# Side-chain swaps in a minibinder against a DUF2284 protein

The target is a DUF2284 domain-containing protein from Katanobacteria, possibly just one domain of it.

Target sequence: MPQSLLKEGRLDIKSIAREVFFRGPVEVVCQPRIIRPLCAAAFYKHSKGCPNLGIKAGCPPRASLFTGVFEPEVYVVAVKFDLAEYVAKKRLEHSNWTQRALENPRHWQGHVRSILREACETRCRVYPDYVSVTNAEAMGVNLTDTLRNVGIILEWPPRKAVYQVSLLAKPKKCPQSG

Starting binder: GEIFIAKVDDNIYLIYDDEELKIFNAKTGKYLDPPEHIKPLAPFFRGLSKDEKQKAVEHLARRLWENPSYDEILKKN

The predicted pose of the binder on its target:
């Protein structure tokens, strides 16, 4: 008897293809004029808003930007998740669900973020002065254009694959030393 | 002025037009009110070049799609 019939409603997300990329060094595309919508969106996802550097009274706007906090040698860690495969298998379990219900990020985001976190931790053991930056867009980074600079083209809207991305960067020893 | 459009999903478009951010449902032919976290962002577009406006609309459309609750947010309108 097929395993799927014995475990109704149980898709093993670990069976879905995914790929981890490590790319760099990359020229980070920082576009502060575009980031204002990004800061507002990040605010809704963070109870306290942008990083402390952007909140502290008297801090220069430069101090809340990626290039003001981090050295220029930056690496990309990305996880590609096969969304098309996931949706196809999920449809076998839920033939009456809408496309959006099948592909909803709530089903796979946590799993993919866990893989990304582990990949970043592995790389930071090799680059111990580097930290993982998971909200680079809130710091003014255009991730779409930055990923293009390392050969990763984001699909719009996602149909085949989705990506979760972190930057690995080295904090400046003195961010205000200029 | 010029209209800037990005696809959020099969029938859902994010549009910057007439200094406003709008959501259009192509299946129903209706405009919807944008989500509360998107609506206040329209003023930030005024200072952007045409290329920057298109990039901003595309980015916001992606962030909307990535929100697990975006379809519930849209239903409130």
């Amino acid at each position: 008897m097929p395993q799927s019939l014995l475990k109704e409603g149980r898709l093993d997300i670990k069976s879905i293809a995914r790929e981890v990329f490590f790319r760099g060094p990359v020229e980070v595309v920082c576009q502060p004029r575009i980031i204002r919508p990004l800061c507002a969106a990040a605010f809704y996802k963070h109870s306290k808003g942008c990083p402390n550097l952007g909140i502290k009274a008297g801090c220069p706007p430069r101090a809340s930007l990626f290039t003001g906090v981090f050295e220029p040698e930056v690496y990309v860690v990305a996880v590609k998740f096969d969304l098309a495969e996931y949706v196809a298998k999920k449809r076998l379990e839920h033939s009456n669900w809408t496309q959006r219900a099948l592909e909803n990020p709530r089903h796979w985001q946590g799993h993919v973020r866990s893989i990304l976190r582990e990949a970043c931790e592995t790389r930071c053991r090799v680059y111990p002065d580097y930290v993982s930056v998971t909200n680079a867009e809130a710091m003014g980074v255009n991730l779409t254009d930055t990923l293009r600079n390392v050969g990763i083209i984001l699909e719009w809207p996602p149909r085949k694959a989705v990506y979760q991305v972190s930057l690995l960067a080295k904090p400046k020893k003195c961010p205000q030393s200029g | 002025g010029e209209i800037f459009i990005a696809k959020v999903d099969d029938n859902i478009y994010l549009i910057y037009d007439d200094e406003e951010l709008k959501i259009f449902n192509a299946k129903t032919g209706k405009y919807l009110d944008p989500p509360e976290h998107i609506k206040p962002l329209a003023p930030f577009f005024r200072g952007l070049s045409k290329d920057e406006k298109q990039k901003a609309v595309e980015h916001l459309a992606r962030r909307l799609w990535e929100n697990p609750s975006y379809d519930e947010i849209l239903k409130k309108n």

Every structure here is a prediction, and every statement about binding is inferred from those predictions rather than measured.

## Lys7Arg, Ala56Asp and Leu60Met

The mutant carrying Lys7Arg, Ala56Asp and Leu60Met ranks worse than the starting binder, which remains the parent. On the binder's first strand, Arg7 keeps the lysine's contacts but brings positive charge near target Arg159, and binder Asp9 loses its salt bridge to that residue. In helix 2, Asp56 presses a charge against the target's nonpolar Ile34, while Met60 only grazes target Leu38. Either charge could be costly.

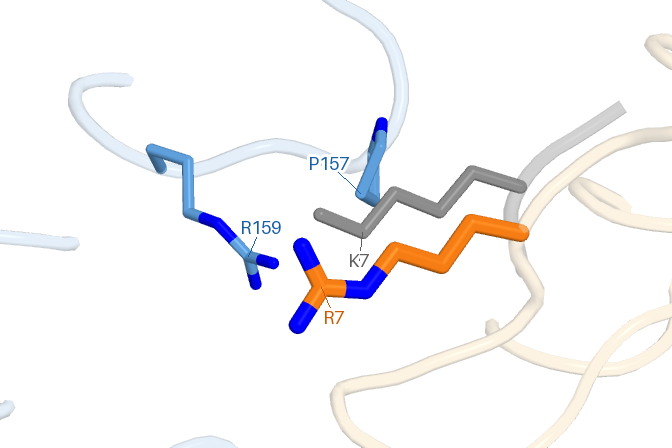
Lys7Arg beside target Pro157 and Arg159, with the old side chain gray, the new one orange and target residues blue. The close-ups each come from a single predicted structure, whose polar contacts are dashed; a bond that most other predictions lack is treated as absent in the text.

## Phe44Trp and Leu48Ala

Phe44Trp with Leu48Ala is predicted to be tolerated, with no gain, so the parent stays. In binder helix 1, Trp44 gives up the phenylalanine's packing on target Pro37, and Ala48 in the following loop is left just brushing target Arg33. A new salt bridge from binder Arg62 to target Glu137 may compensate.

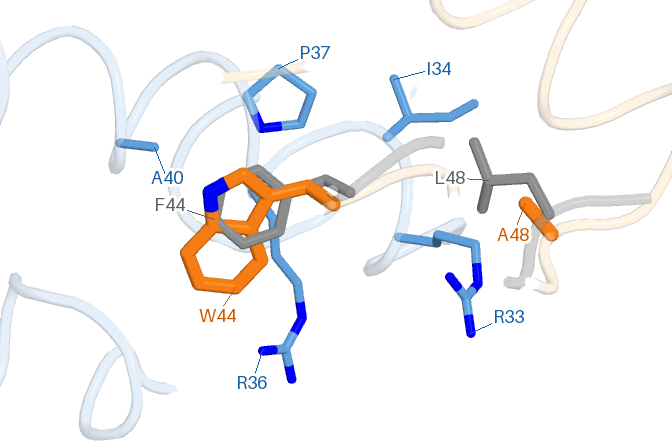
Phe44Trp and Leu48Ala near target Arg33, Ile34 and Pro37.

## His37Phe and Arg63Lys

His37Phe and Arg63Lys together are predicted to improve binding, and this mutant becomes the parent. In binder helix 1, His37 has no lasting target contact, whereas the more hydrophobic phenylalanine rests on target Ala41. Lys63 preserves the arginine's salt bridge to target Glu137, and binder Asp71 gains one to target Arg100. The added packing may help, though neither swap is tested alone.

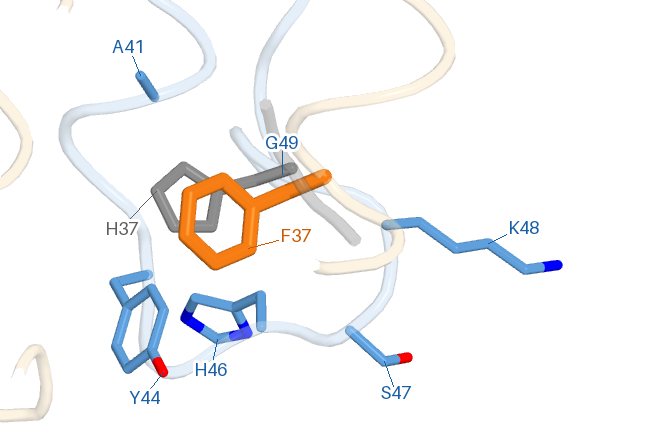
His37Phe near target Ala41 and Tyr44.

## Phe37Asp, Phe44Tyr and Glu66Gln

With Phe37Asp, Phe44Tyr and Glu66Gln, predicted affinity is about unchanged and the parent is kept. Asp37 loses the packing on target Ala41, Tyr44 still covers target Pro37, and Gln66 loosens its contact with target Trp156. New contacts from binder Asn67, Asp71 and Leu74 may offset the losses. A ring at position 37 therefore seems dispensable in this combination.

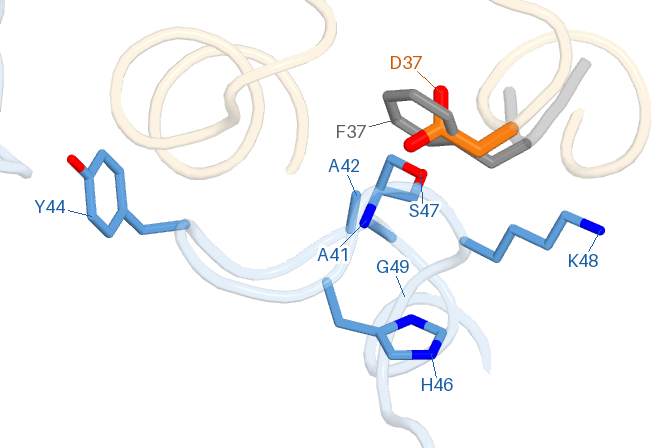
Phe37Asp near target Ala41, Ala42 and Tyr44.

## His59Gln and Tyr70Phe

The His59Gln, Tyr70Phe mutant ranks better and takes over as parent. In binder helix 2, His59 lies against target Ile35 and Leu38. Glutamine keeps the Ile35 contact and hydrogen-bonds to target Thr144, while binder Leu60 and Lys63 now pack on Leu38. In helix 3, Phe70 largely withdraws from target Arg100, against which binder Asp71 now packs. An uncharged hydrogen bond with closer packing around it is a plausible source of the gain.

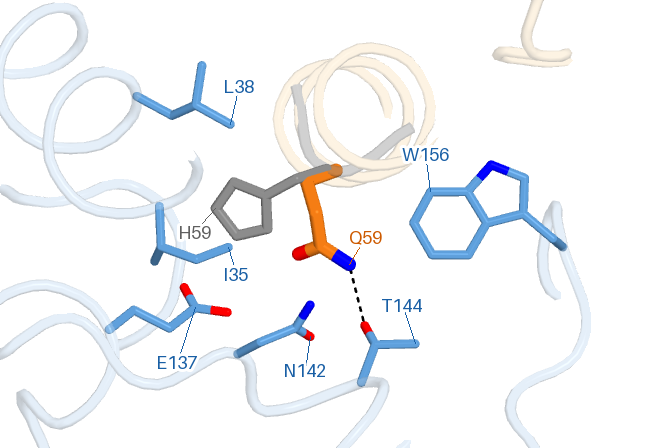
His59Gln among target Ile35, Leu38, Glu137 and Thr144.

## Gln59Glu and Trp65Leu

Gln59Glu with Trp65Leu is predicted to be severely damaging, and the parent stands. In binder helix 2, Trp65 nestles among target Leu83, Glu103, Trp108, Pro158 and Val162 and hydrogen-bonds to Glu103. Leucine, smaller and without a ring NH, reaches only target Trp156 and Pro157. Glu59 retains the bond to target Thr144 but sits near the like charge of target Glu137. Both the vacated pocket and the repulsion probably matter.

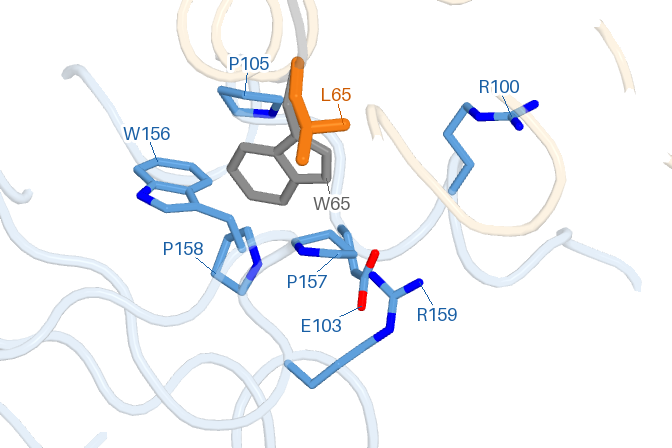
Trp65Leu near target Arg100, Glu103, Trp156 and Pro157.

## Gln59Asp and Arg62Phe

Predicted affinity is far lower with Gln59Asp and Arg62Phe, so neither is kept. The model cannot place this mutant reliably, leaving its contacts unknown. In the parent, these helix 2 positions meet target Ile35, Thr144 and Trp156. Aspartate is shorter than glutamine and charged, and phenylalanine lacks arginine's flexibility, but either explanation is conjecture.

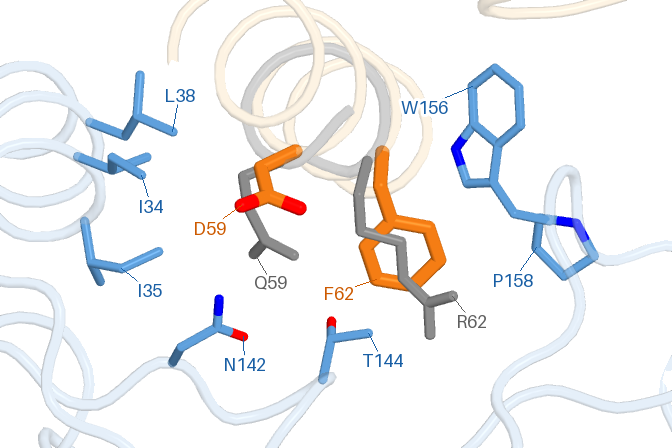
Gln59Asp and Arg62Phe near target Ile35, Thr144 and Trp156.

## Glu52Met, Ala56Gly and Ile73Leu

Glu52Met, Ala56Gly and Ile73Leu leave the ranking about level, and the parent continues. In binder helix 2, Met52 trades the salt bridge with target Arg33 for packing on target Gln31, while staying against Ile34. Gly56 contributes as little contact as alanine, and position 73 remains off the target. Nonpolar contact may be able to replace this salt bridge.

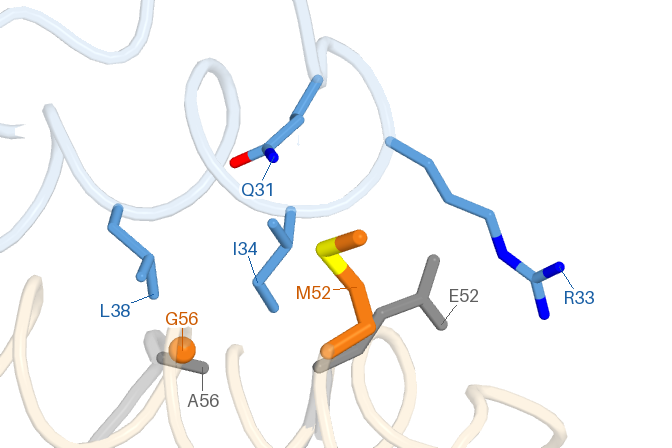
Glu52Met and Ala56Gly near target Gln31, Arg33, Ile34 and Leu38.

## Glu72Gln and Ile73Val

The helix 3 swaps Glu72Gln and Ile73Val are predicted to be neutral and are not carried forward. Gln72 loses the salt bridge to target Arg106, and neither residue at 73 holds a target contact. The bridge seems to be worth little, as is common when water competes for both charges.

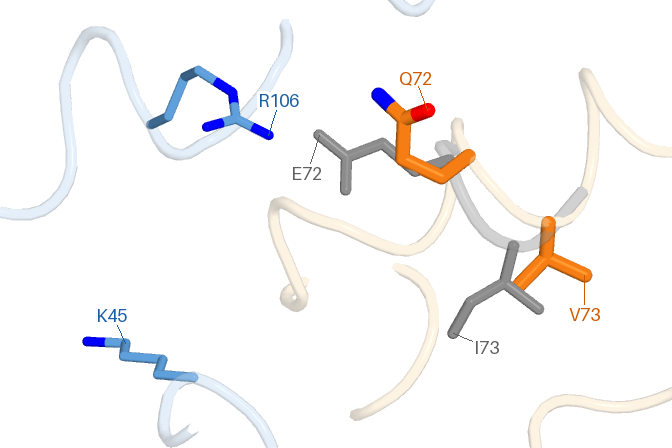
Glu72Gln and Ile73Val near target Lys45 and Arg106.

## Asp10Val, Glu58Val and Ser69Glu

Combining Asp10Val, Glu58Val and Ser69Glu is predicted to impair binding, so the parent is retained. Valine in the binder loop at position 10 cannot form the aspartate's salt bridge with target Arg159. Position 58 stays out of contact, and Glu69, like serine, merely skims target Arg106. The lost bridge is the clearest suspect.

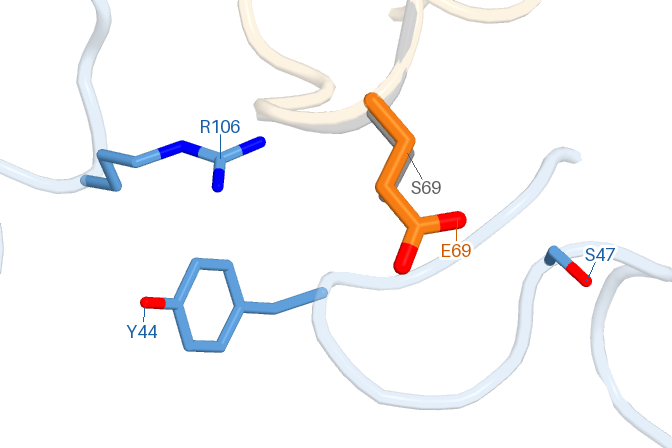
Ser69Glu near target Tyr44, Ser47 and Arg106.

## Glu36Gln and Glu72Pro

Glu36Gln plus Glu72Pro ranks alongside the parent without replacing it. Position 36, in binder helix 1, engages the target in neither form. Pro72 removes the salt bridge to target Arg106, again at no apparent cost.

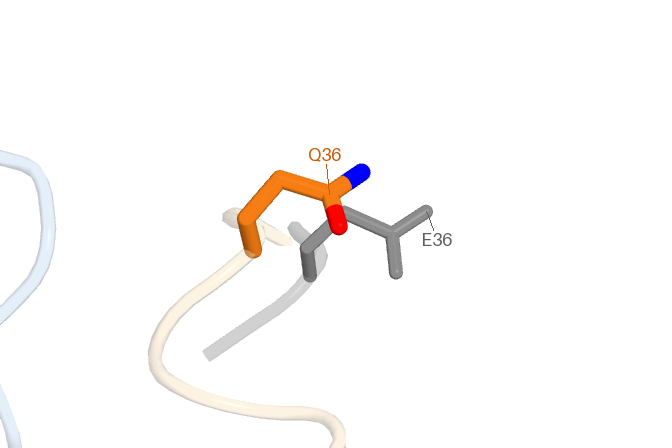
Glu36Gln, with no target residue close enough to be drawn.

## Pro40Phe, Leu48Gln and Glu52His

Pro40Phe, Leu48Gln and Glu52His lower predicted affinity and are dropped. Phe40 gains packing on target Ala40, which proline does not reach. However, Gln48 shifts from target Arg33 to Ile34, His52 forms no salt bridge with Arg33, and binder Gly47 loses its backbone bond to it. Earlier mutants tolerate each of these losses, so their combination, or the polar groups against Ile34, may be responsible.

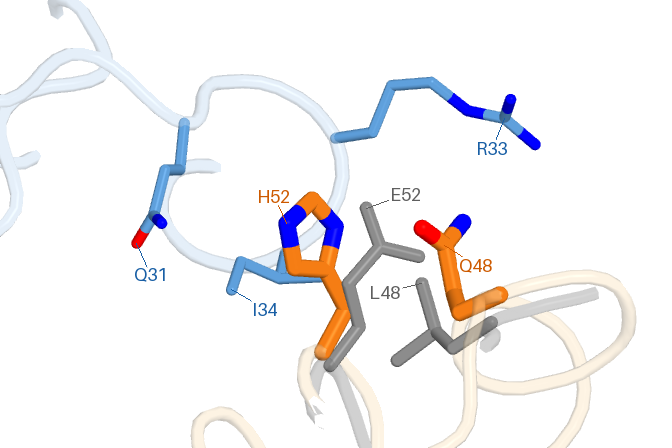
Glu52His and Leu48Gln near target Gln31, Arg33 and Ile34.

## Asp10Phe, Phe45Ile and Leu60Ile

The mutant with Asp10Phe, Phe45Ile and Leu60Ile ranks worse, leaving the parent in place. Phe10 lies against target Gln99 and Arg159 but offers no countercharge. Ile45 loses the phenylalanine's light touch on target Leu38, and Ile60, branched closer to the backbone than leucine, mostly loses its packing there. Both replacements of Asp10 occur in poorer mutants, suggesting that its charge matters, although thinner cover on Leu38 could also contribute.

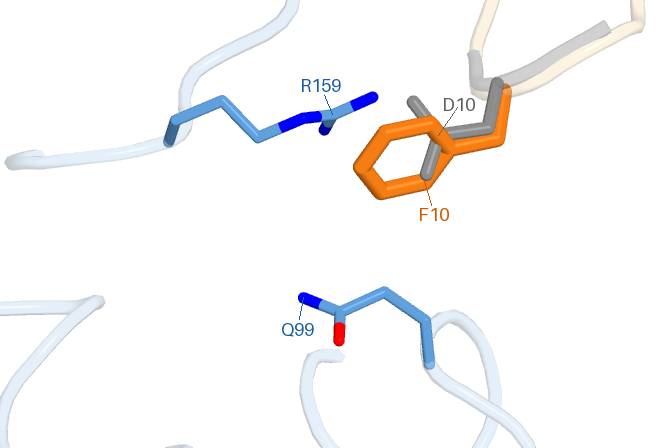
Asp10Phe beside target Gln99 and Arg159.

## Val8Ile, Pro40Ile and Glu72Gln

Val8Ile, Pro40Ile and Glu72Gln are predicted to make little difference, and the parent is unchanged. On the binder's first strand, Ile8 grazes target Pro157 just as valine does. Ile40 finds no steady partner, and Gln72 once more gives up the bridge to target Arg106. Extra hydrophobic bulk seems to achieve little where it adds no contact.

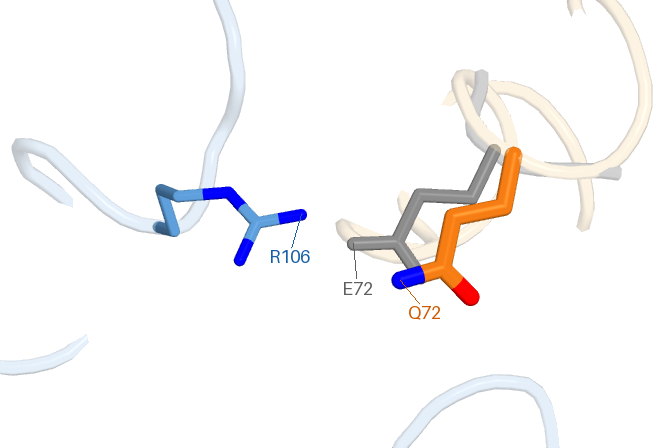
Glu72Gln beside target Arg106.

## Lys63Ile and Trp65Leu

Lys63Ile with Trp65Leu ranks far worse and is discarded. No trustworthy bound arrangement emerges, so any explanation rests on the parent's contacts. Isoleucine cannot reproduce the lysine's salt bridge to target Glu137, and leucine is probably too small for the tryptophan's pocket. Both mutants containing Trp65Leu fall steeply, though each includes another swap.

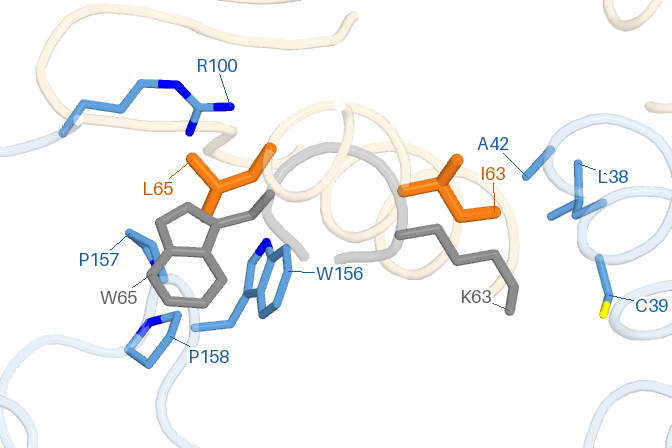
Trp65Leu and Lys63Ile near target Leu38, Arg100, Trp156 and Pro158.

## Pro40Gly, Gly47Glu and Lys55Ile

Pro40Gly, Gly47Glu and Lys55Ile are predicted to be advantageous, giving a new parent. In binder helix 2, Ile55 gives up the lysine's salt bridge to target Asp145 but keeps packing on target Ile34, a good match for a nonpolar side chain. Position 40 stays out of contact, and Glu47 loses the glycine's backbone bond to target Arg33. Binder Phe37 now reaches target Tyr44, and binder Lys63 meets target Ala41. Better nonpolar packing may explain the gain, but no single swap can be credited.

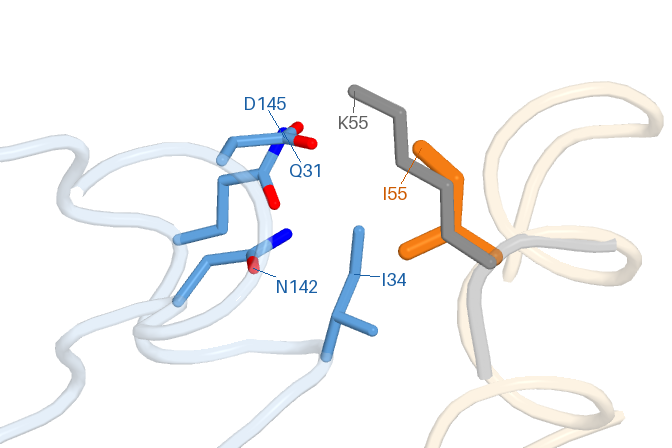
Lys55Ile near target Gln31, Ile34 and Asp145.

## Pro35Glu, Glu52Ser and Gln59Arg

Predicted affinity is much lower with Pro35Glu, Glu52Ser and Gln59Arg, and the parent stays. Glu35, in a binder loop, loses the proline's packing on target Tyr44, while Ser52 cannot bridge to target Arg33. Arg59 leaves target Ile35, yet packs on target Leu38 and Thr144, hydrogen-bonds to Asn142 and pairs with Asp145. With gains set against losses, the contacts do not explain so large a drop.

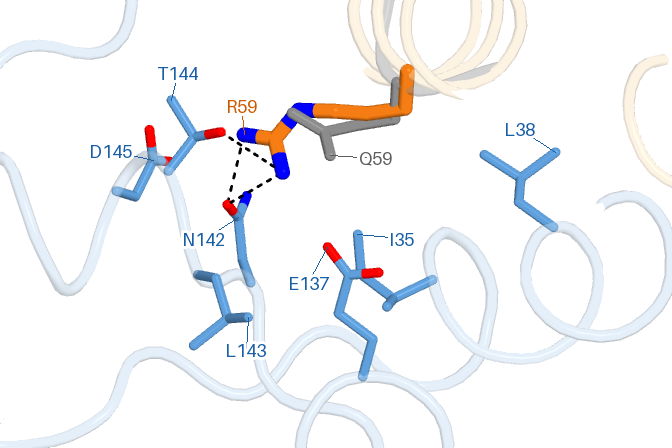
Gln59Arg among target Ile35, Leu38, Asn142, Thr144 and Asp145.

## The resulting binder

The best design carries His37Phe, Pro40Gly, Gly47Glu, Lys55Ile, His59Gln, Arg63Lys and Tyr70Phe. It ranks far better than the starting binder, and its interface is predicted with confidence.

Final binder: GEIFIAKVDDNIYLIYDDEELKIFNAKTGKYLDPPEFIKGLAPFFRELSKDEKQIAVEQLARKLWENPSFDEILKKN

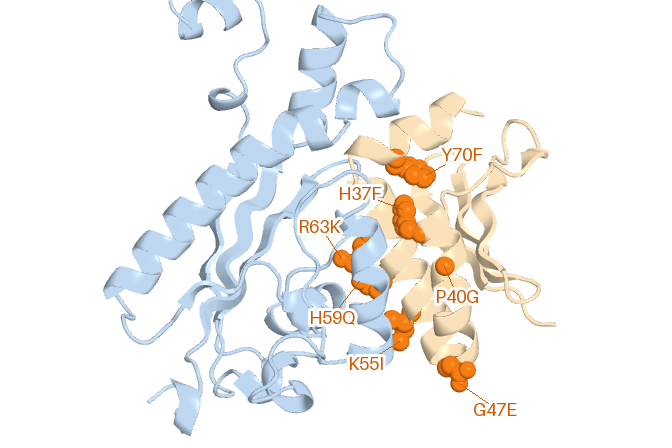
The whole final complex, with the target pale blue, the binder pale orange and side chains that differ from the start as orange spheres.

## What this target wants from a binder

The predictions favor an interface built around binder helix 2, although every lesson comes from combined swaps. Position 65 appears to need a large ring with a hydrogen-bond donor: tryptophan fills the pocket by target Leu83, Trp108 and Pro158 and bonds to Glu103. Neutral glutamine at 59 suits target Ile35 and Thr144, whereas every charged replacement belongs to a much poorer mutant. A positive side chain at 63 complements target Glu137, and Arg62 is best kept against target Trp156.

The models also favor nonpolar cover for the target's helical patch, with binder Ile55 on Ile34, Leu41 and Phe44 on Pro37, Phe45 and Leu60 on Leu38, and Phe37 on Ala41 and Tyr44. Acidic binder residues at 9 and 10 suit target Arg159. Binder positions 36, 72 and 73 look permissive, and 52 can accept methionine in place of glutamate.

The changes to avoid, on these predictions, are shrinking binder Trp65, putting a charge at 59, removing the charge at 10 or 63, and crowding target Arg159 with more positive charge.